The target, an Rrf2 family transcriptional regulator: MLSAKTEYACLALVRLAAEHASGQPVQGRRLAAEEGIPEGFLVQILQELKRLGLVVSTRGACGGYRLARDPDELSLGEVLDLVDGPPSGAGCVAKPSPLGEAVAEALIESASAERQRLRGVTLADVAAQATAPGGMYYI

The starting design, a 68-residue minibinder: SKISKEAWEIYEKDGNFAEFLKMLSREQLEEFLKDLEKETEENKDRYPEEALEVLYEDIKMVKEALAQ

In silico complex, binder last:
Amino acid sequence: MLSAKTEYACLALVRLAAEHASGQPVQGRRLAAEEGIPEGFLVQILQELKRLGLVVSTRGACGGYRLARDPDELSLGEVLDLVDGPPSGAGCVAKPSPLGEAVAEALIESASAERQRLRGVTLADVAAQATAPGGMYYI
Amino acid sequence: SKISKEAWEIYEKDGNFAEFLKMLSREQLEEFLKDLEKETEENKDRYPEEALEVLYEDIKMVKEALAQ
Repeated sequence: MLSAKTEYACLALVRLAAEHASGQPVQGRRLAAEEGIPEGFLVQILQELKRLGLVVSTRGACGGYRLARDPDELSLGEVLDLVDGPPSGAGCVAKPSPLGEAVAEALIESASAERQRLRGVTLADVAAQATAPGGMYYI
Repeated sequence: SKISKEAWEIYEKDGNFAEFLKMLSREQLEEFLKDLEKETEENKDRYPEEALEVLYEDIKMVKEALAQ
């Protein structure tokens, strides 16, 4: 479903969301090490996220990356819209038959419902779930 | 290896791997190459293909820099 690039992009953004309240930037090498992302791949991802307006970077000894927007106001659905584009049910069928169109329509409806659900899930929600008493603990 | 903070910023912040490599000494390039090859070998069965492709291209670029 999601590409590896998209999954790592979401992971990077949630990690930045978890640090957002501190006001401190997260260095790319630290983010890569902590989340198990190859650094060269993460650099490409972060450059794209910067271009999309999702992160900002700062230089210097205390430099790094931060979210460009409040994690309470940014959803996984919006992230996927920006990184992957809108949901699509289009497959490898170049010329639809009536049955092929019915299959494509069902797939589009499923993908759209999934995306709509994710538009209700903020980066802050995901970060908070990871540290909740009943959830998985990091740290 | 003690790669400078300025070099790391060029790589991480600007995304310019070629410029980053130009800032490294031959010894630093050799150490960086060994680190990349080790990471690849240790993780080739668990990293997704997209990430491995970046690692392979990075290794190629470091080798080209060493050949100069």

The site had two neighbouring patches. The binder's first helix lay against a largely polar surface bearing target Arg29, Gln47, Lys50 and Arg59. Its fourth helix and the preceding loop covered a more hydrophobic patch around target Ala4, Tyr8, Pro38, Gly40 and Phe41. All structures and effects described here come from computational prediction, not measurement.

Swapped into the starting design, lysine 5 to glutamate was predicted to boost binding greatly. In the first helix, Lys5 had only grazed target Ala61, whereas Glu5 formed a salt bridge with target Arg29. Reversing the charge beside an arginine probably accounted for the gain, and this candidate became the current lead.

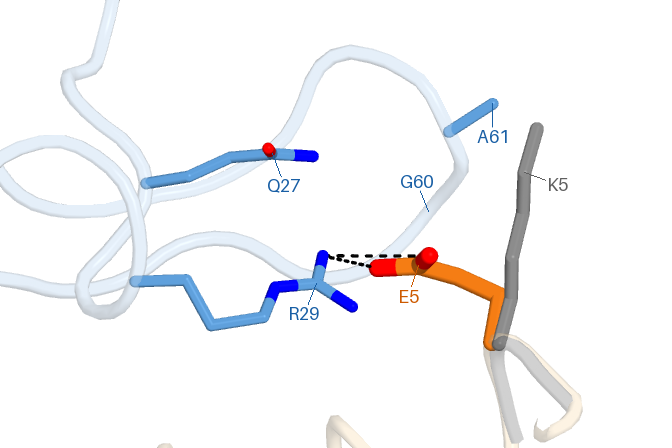
Lysine 5 (gray) to glutamate (orange), with target Gln27, Arg29, Gly60 and Ala61 in blue. The close-ups each come from a single predicted structure, whose polar contacts are dashed; the description keeps to bonds found in a majority of the models.

With aspartate 58 to leucine, the modelled binder underperformed the current lead. Leu58, in the fourth helix, packed against target Gly40, which the aspartate had hardly reached. However, binder Tyr11 lost its packing and hydrogen bond to that same glycine, so the new contact may have come at the expense of better ones.

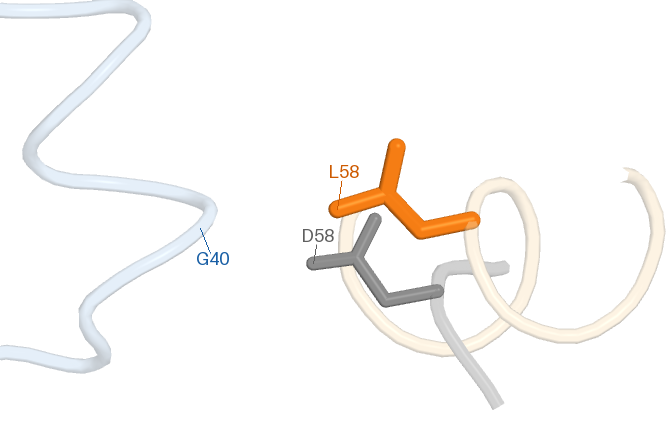
Aspartate 58 to leucine, with target Gly40.

The prediction for glutamate 12 to serine was weaker binding. From the first helix, Glu12 had lain against target Gly28, Arg29 and Glu39, making both a salt bridge to Arg29 and a hydrogen bond to its backbone. Serine kept only a main-chain hydrogen bond to target Tyr65. The long acidic side chain apparently repaid any repulsion from Glu39.

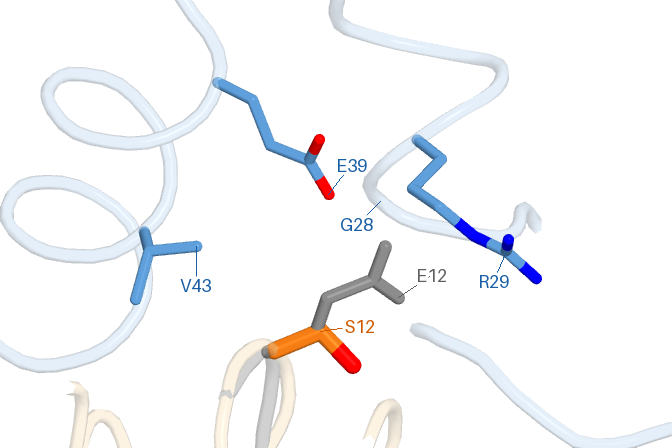
Glutamate 12 to serine, with target Gly28, Arg29, Glu39 and Val43.

The aspartate 14 to asparagine candidate was computed to bind less strongly than the current lead. Asp14, at the end of the first helix, had formed a salt bridge with target Arg59, while the neutral amide merely brushed target Gln47. Binder Glu9 also lost its bridge to Arg59, suggesting that the two acids held the arginine together.

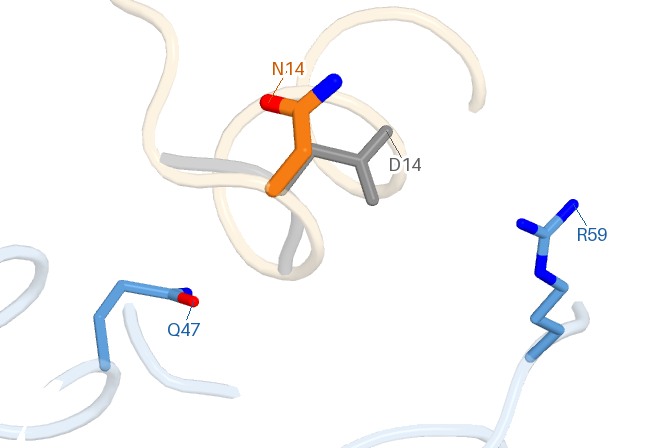
Aspartate 14 to asparagine, with target Gln47 and Arg59.

Following tyrosine 47 to leucine, predicted binding was severely impaired. Tyr47, in the loop before the fourth helix, had rested on target Pro38, and with leucine the binder could not be placed reliably. Aromatic rings stack well on proline, and a branched aliphatic side chain may be a poor substitute.

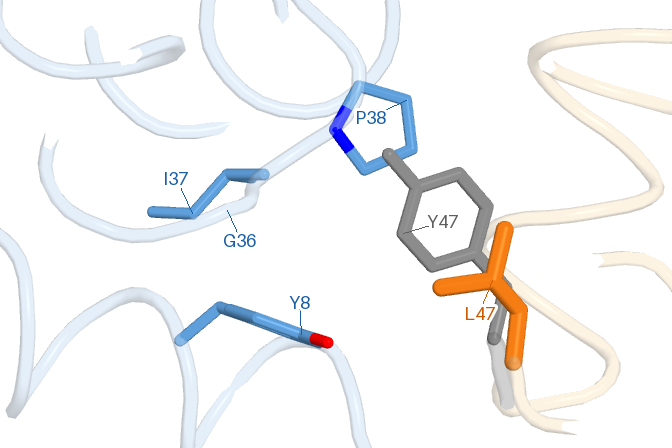
Tyrosine 47 to leucine, overlaid on the earlier design's pose, with target Tyr8, Gly36, Ile37 and Pro38.

Compared with the current lead, the binder carrying lysine 13 to serine showed essentially no change in predicted affinity. This first-helix position gave up its packing on target Thr58, Arg59 and Tyr65, but its backbone still hydrogen-bonded to target Gln47 and Lys50. Removing a positive charge from basic surroundings perhaps offset the lost packing. The edit was not kept.

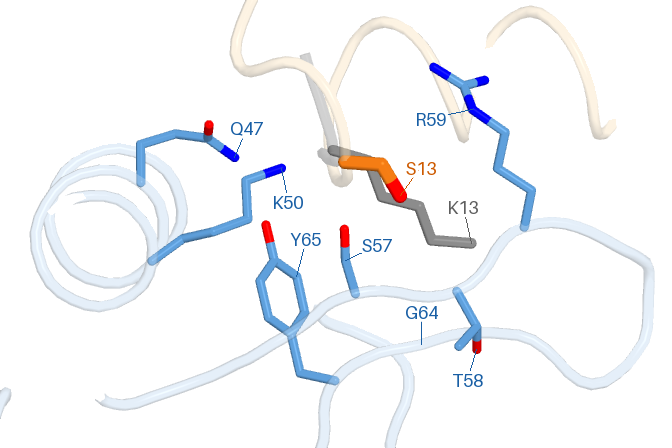
Lysine 13 to serine, with target Gln47, Lys50, Thr58, Arg59 and Tyr65.

Introduced into the current lead, glycine 15 to threonine was predicted to impair binding badly. Gly15 had made only glancing contact with target Val43 and Gln47, and the variant had no dependable docking, so contacts did not explain the loss. Possibly the turn after the first helix needed a backbone conformation difficult for a β-branched residue.

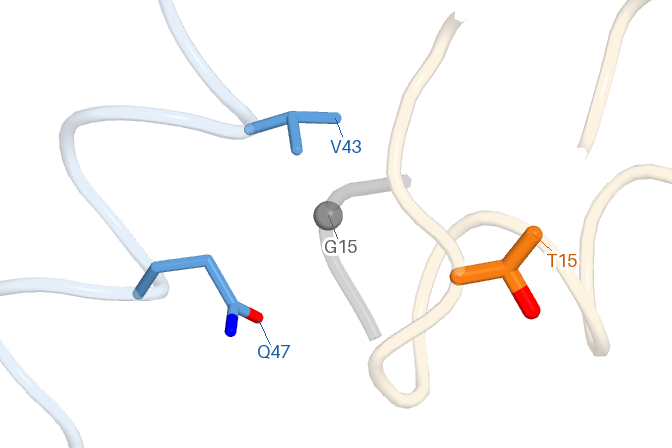
Glycine 15 to threonine, overlaid on the earlier design's pose, with target Val43 and Gln47.

With leucine 55 to asparagine, the modelled binder outperformed the current lead. Packing from this fourth-helix position on target Pro38 dwindled, and binder Tyr11 let go of target Gly40. Meanwhile, binder Glu12 and Arg46 gained hydrogen bonds to the backbones of target Gly28 and Gly36, respectively, so the benefit may have been indirect. Asn55 joined Glu5 in the current lead.

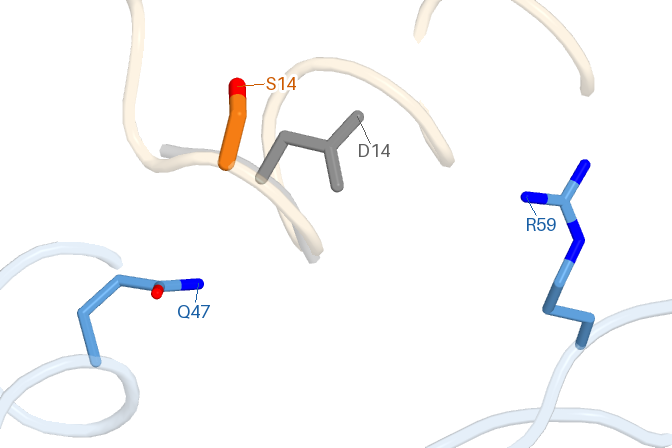
Aspartate 14 to serine, with target Gln47 and Arg59.

That gain came just after a separate candidate, aspartate 14 to serine, made while the current lead still had Leu55, which was predicted to bind more weakly than that lead. Ser14 only skimmed target Gln47 and could not replace the salt bridge to target Arg59. As with asparagine at position 14, the missing charge was the likely cause, and Asp14 was retained when Leu55 was edited.

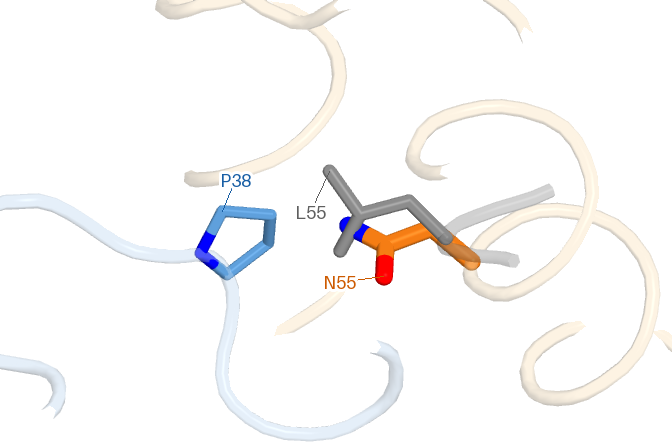
Leucine 55 to asparagine, with target Pro38.

Made with Asn55 in place, the aspartate 14 to serine candidate was computed to bind less strongly than the current lead. Target Arg59 lost its salt bridges to both binder Asp14 and Glu9. New packing of binder Trp8 on target Glu39 evidently did not compensate.

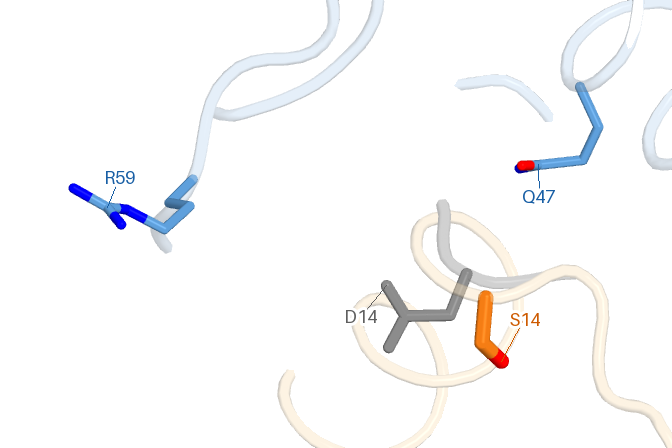
Aspartate 14 to serine, with target Gln47 and Arg59.

Following aspartate 58 to proline, the complex showed much poorer predicted binding. Asp58 had scarcely touched target Gly40, and proline made no consistent contact. The binder shifted, with its Trp8 leaving target Arg29 and its Glu9 leaving target Arg59. Proline lacks the amide hydrogen that a helix needs, so it probably distorted the fourth helix.

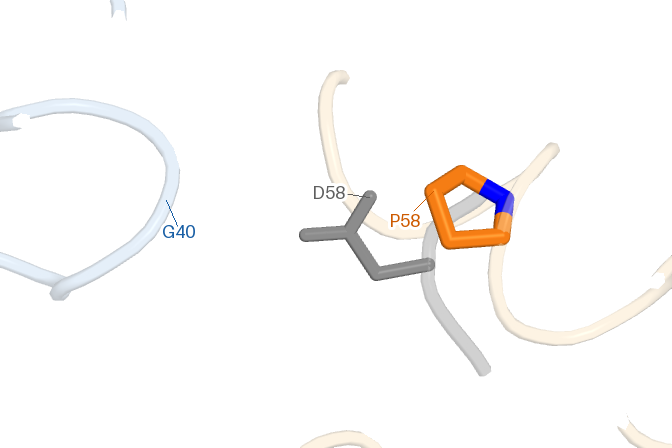
Aspartate 58 to proline, with target Gly40.

Relative to the current lead, the binder carrying tyrosine 47 to glycine showed a large loss of predicted affinity. No side chain remained to cover target Pro38, and no trustworthy arrangement of the complex emerged. Glycine may also have loosened the loop, but the similar result with leucine pointed to the missing ring.

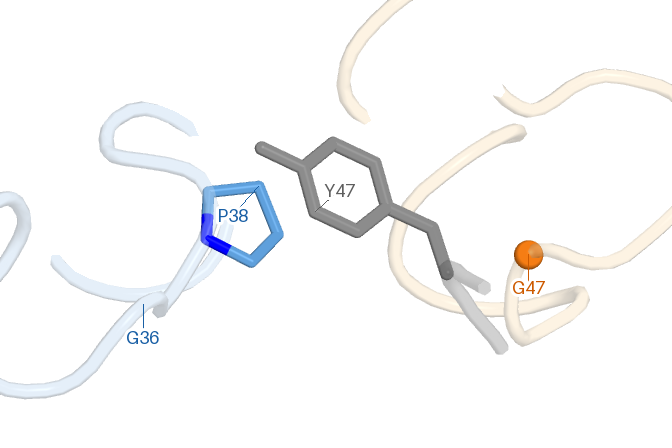
Tyrosine 47 to glycine, overlaid on the earlier design's pose, with target Gly36 and Pro38.

Swapped into the current lead, now bearing Asn55, aspartate 14 to asparagine was predicted to impair binding. The salt bridges from binder positions 9 and 14 to target Arg59 disappeared again. Asparagine is nearly the same size as aspartate, which argued that charge mattered more than shape here.

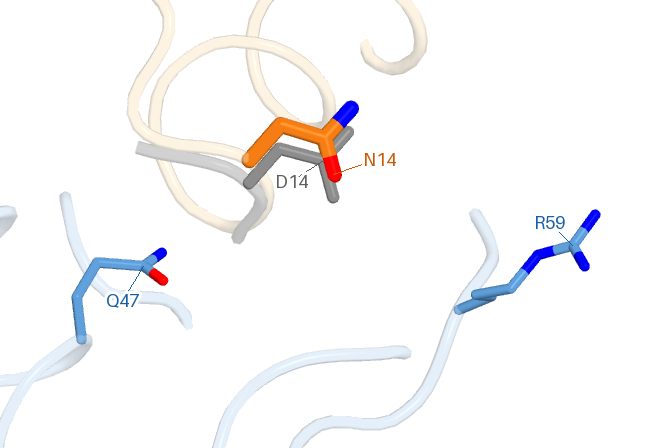
Aspartate 14 to asparagine, with target Gln47 and Arg59.

With tyrosine 11 to isoleucine, the modelled binder fell short of the current lead. Either side chain packed on target Val43, but with isoleucine the binder moved, and its Glu9 lost hold of target Arg59. The tyrosine may have helped set how the first helix sat on the target.

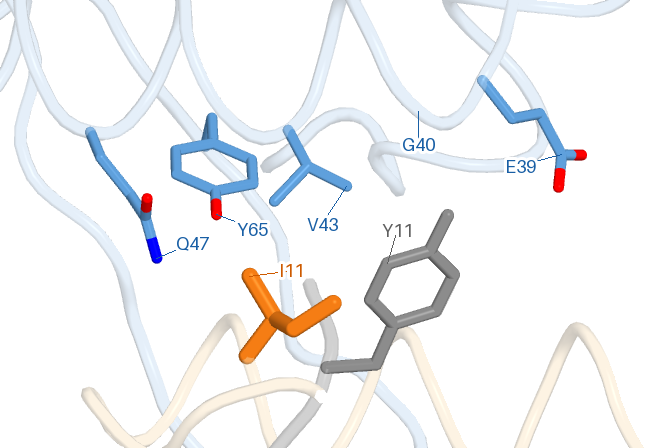
Tyrosine 11 to isoleucine, with target Glu39, Gly40, Val43, Gln47 and Tyr65.

The prediction for lysine 13 to leucine was stronger binding. Leu13 kept the main-chain hydrogen bonds to target Gln47 and Lys50 and the packing on target Gly64 and Tyr65, while trading target Ser57 and Thr58 for Arg59. Like serine, it removed a positive charge, but it also supplied a nonpolar surface, plausibly the difference between the two. The edit was carried forward.

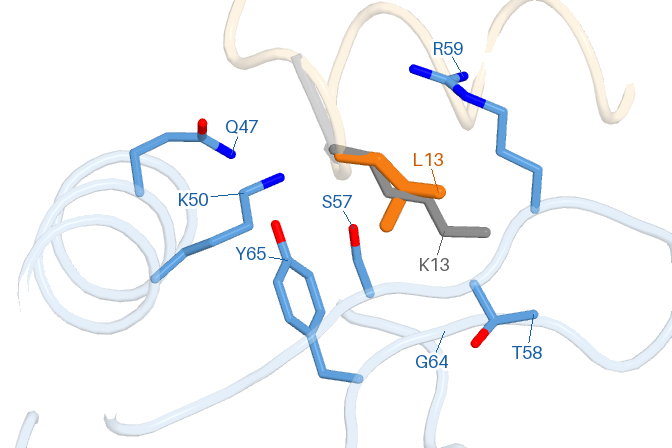
Lysine 13 to leucine, with target Gln47, Lys50, Ser57, Thr58, Arg59, Gly64 and Tyr65.

The tryptophan 8 to tyrosine candidate was expected to bind about as strongly as the current lead. Both rings lay against target Arg29 from the first helix, so the smaller aromatic face seemed sufficient. Trp8 stayed.

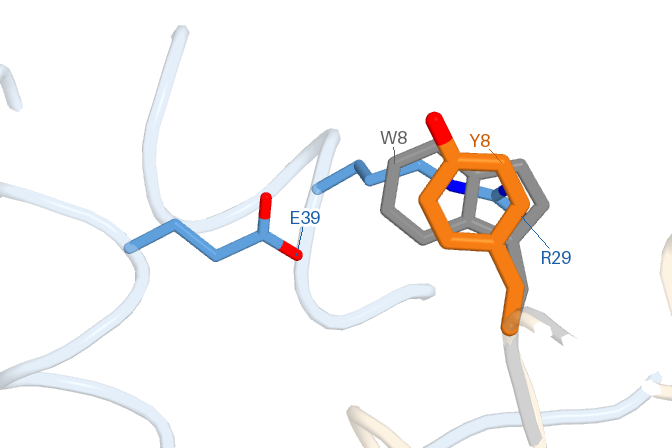
Tryptophan 8 to tyrosine, with target Arg29 and Glu39.

The best design combined Glu5, Leu13 and Asn55, had a confidently modelled interface, and was predicted to bind far better than the start: SKISEEAWEIYELDGNFAEFLKMLSREQLEEFLKDLEKETEENKDRYPEEALEVNYEDIKMVKEALAQ

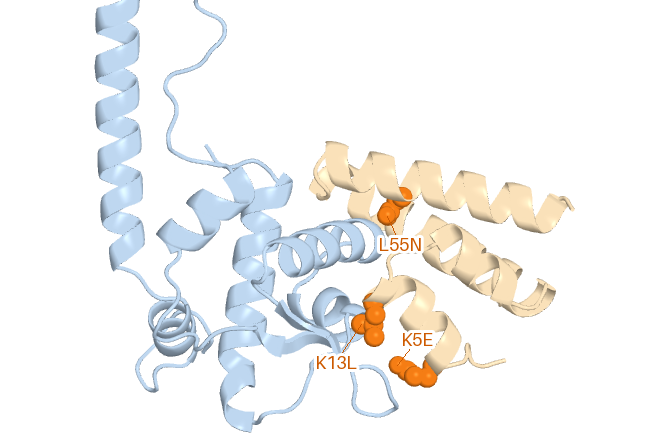
The final complex, with the target pale blue, the binder pale orange and the side chains that differ from the start as orange spheres.

Against this target, the predictions favored an acidic first helix, with binder Glu5 and Glu12 pairing with target Arg29, and binder Glu9 and Asp14 with target Arg59. Among these, position 13 did best as leucine, its backbone bonded to target Gln47 and Lys50. They also favored aromatic residues on the binder: Tyr47 on target Pro38 above all, Tyr11 on target Val43, and either tryptophan or tyrosine at position 8 on target Arg29. Binder Pro48, Glu50, Ala51 and Val54 covered the hydrophobic patch but were never varied, while nearby position 55 preferred asparagine to leucine.

The predictions argued against lysine at binder position 5, neutral replacements for the acids at 12 and 14, and losing the ring at 11 or 47. They also disfavored threonine in place of the loop's Gly15, and leucine or especially proline at position 58.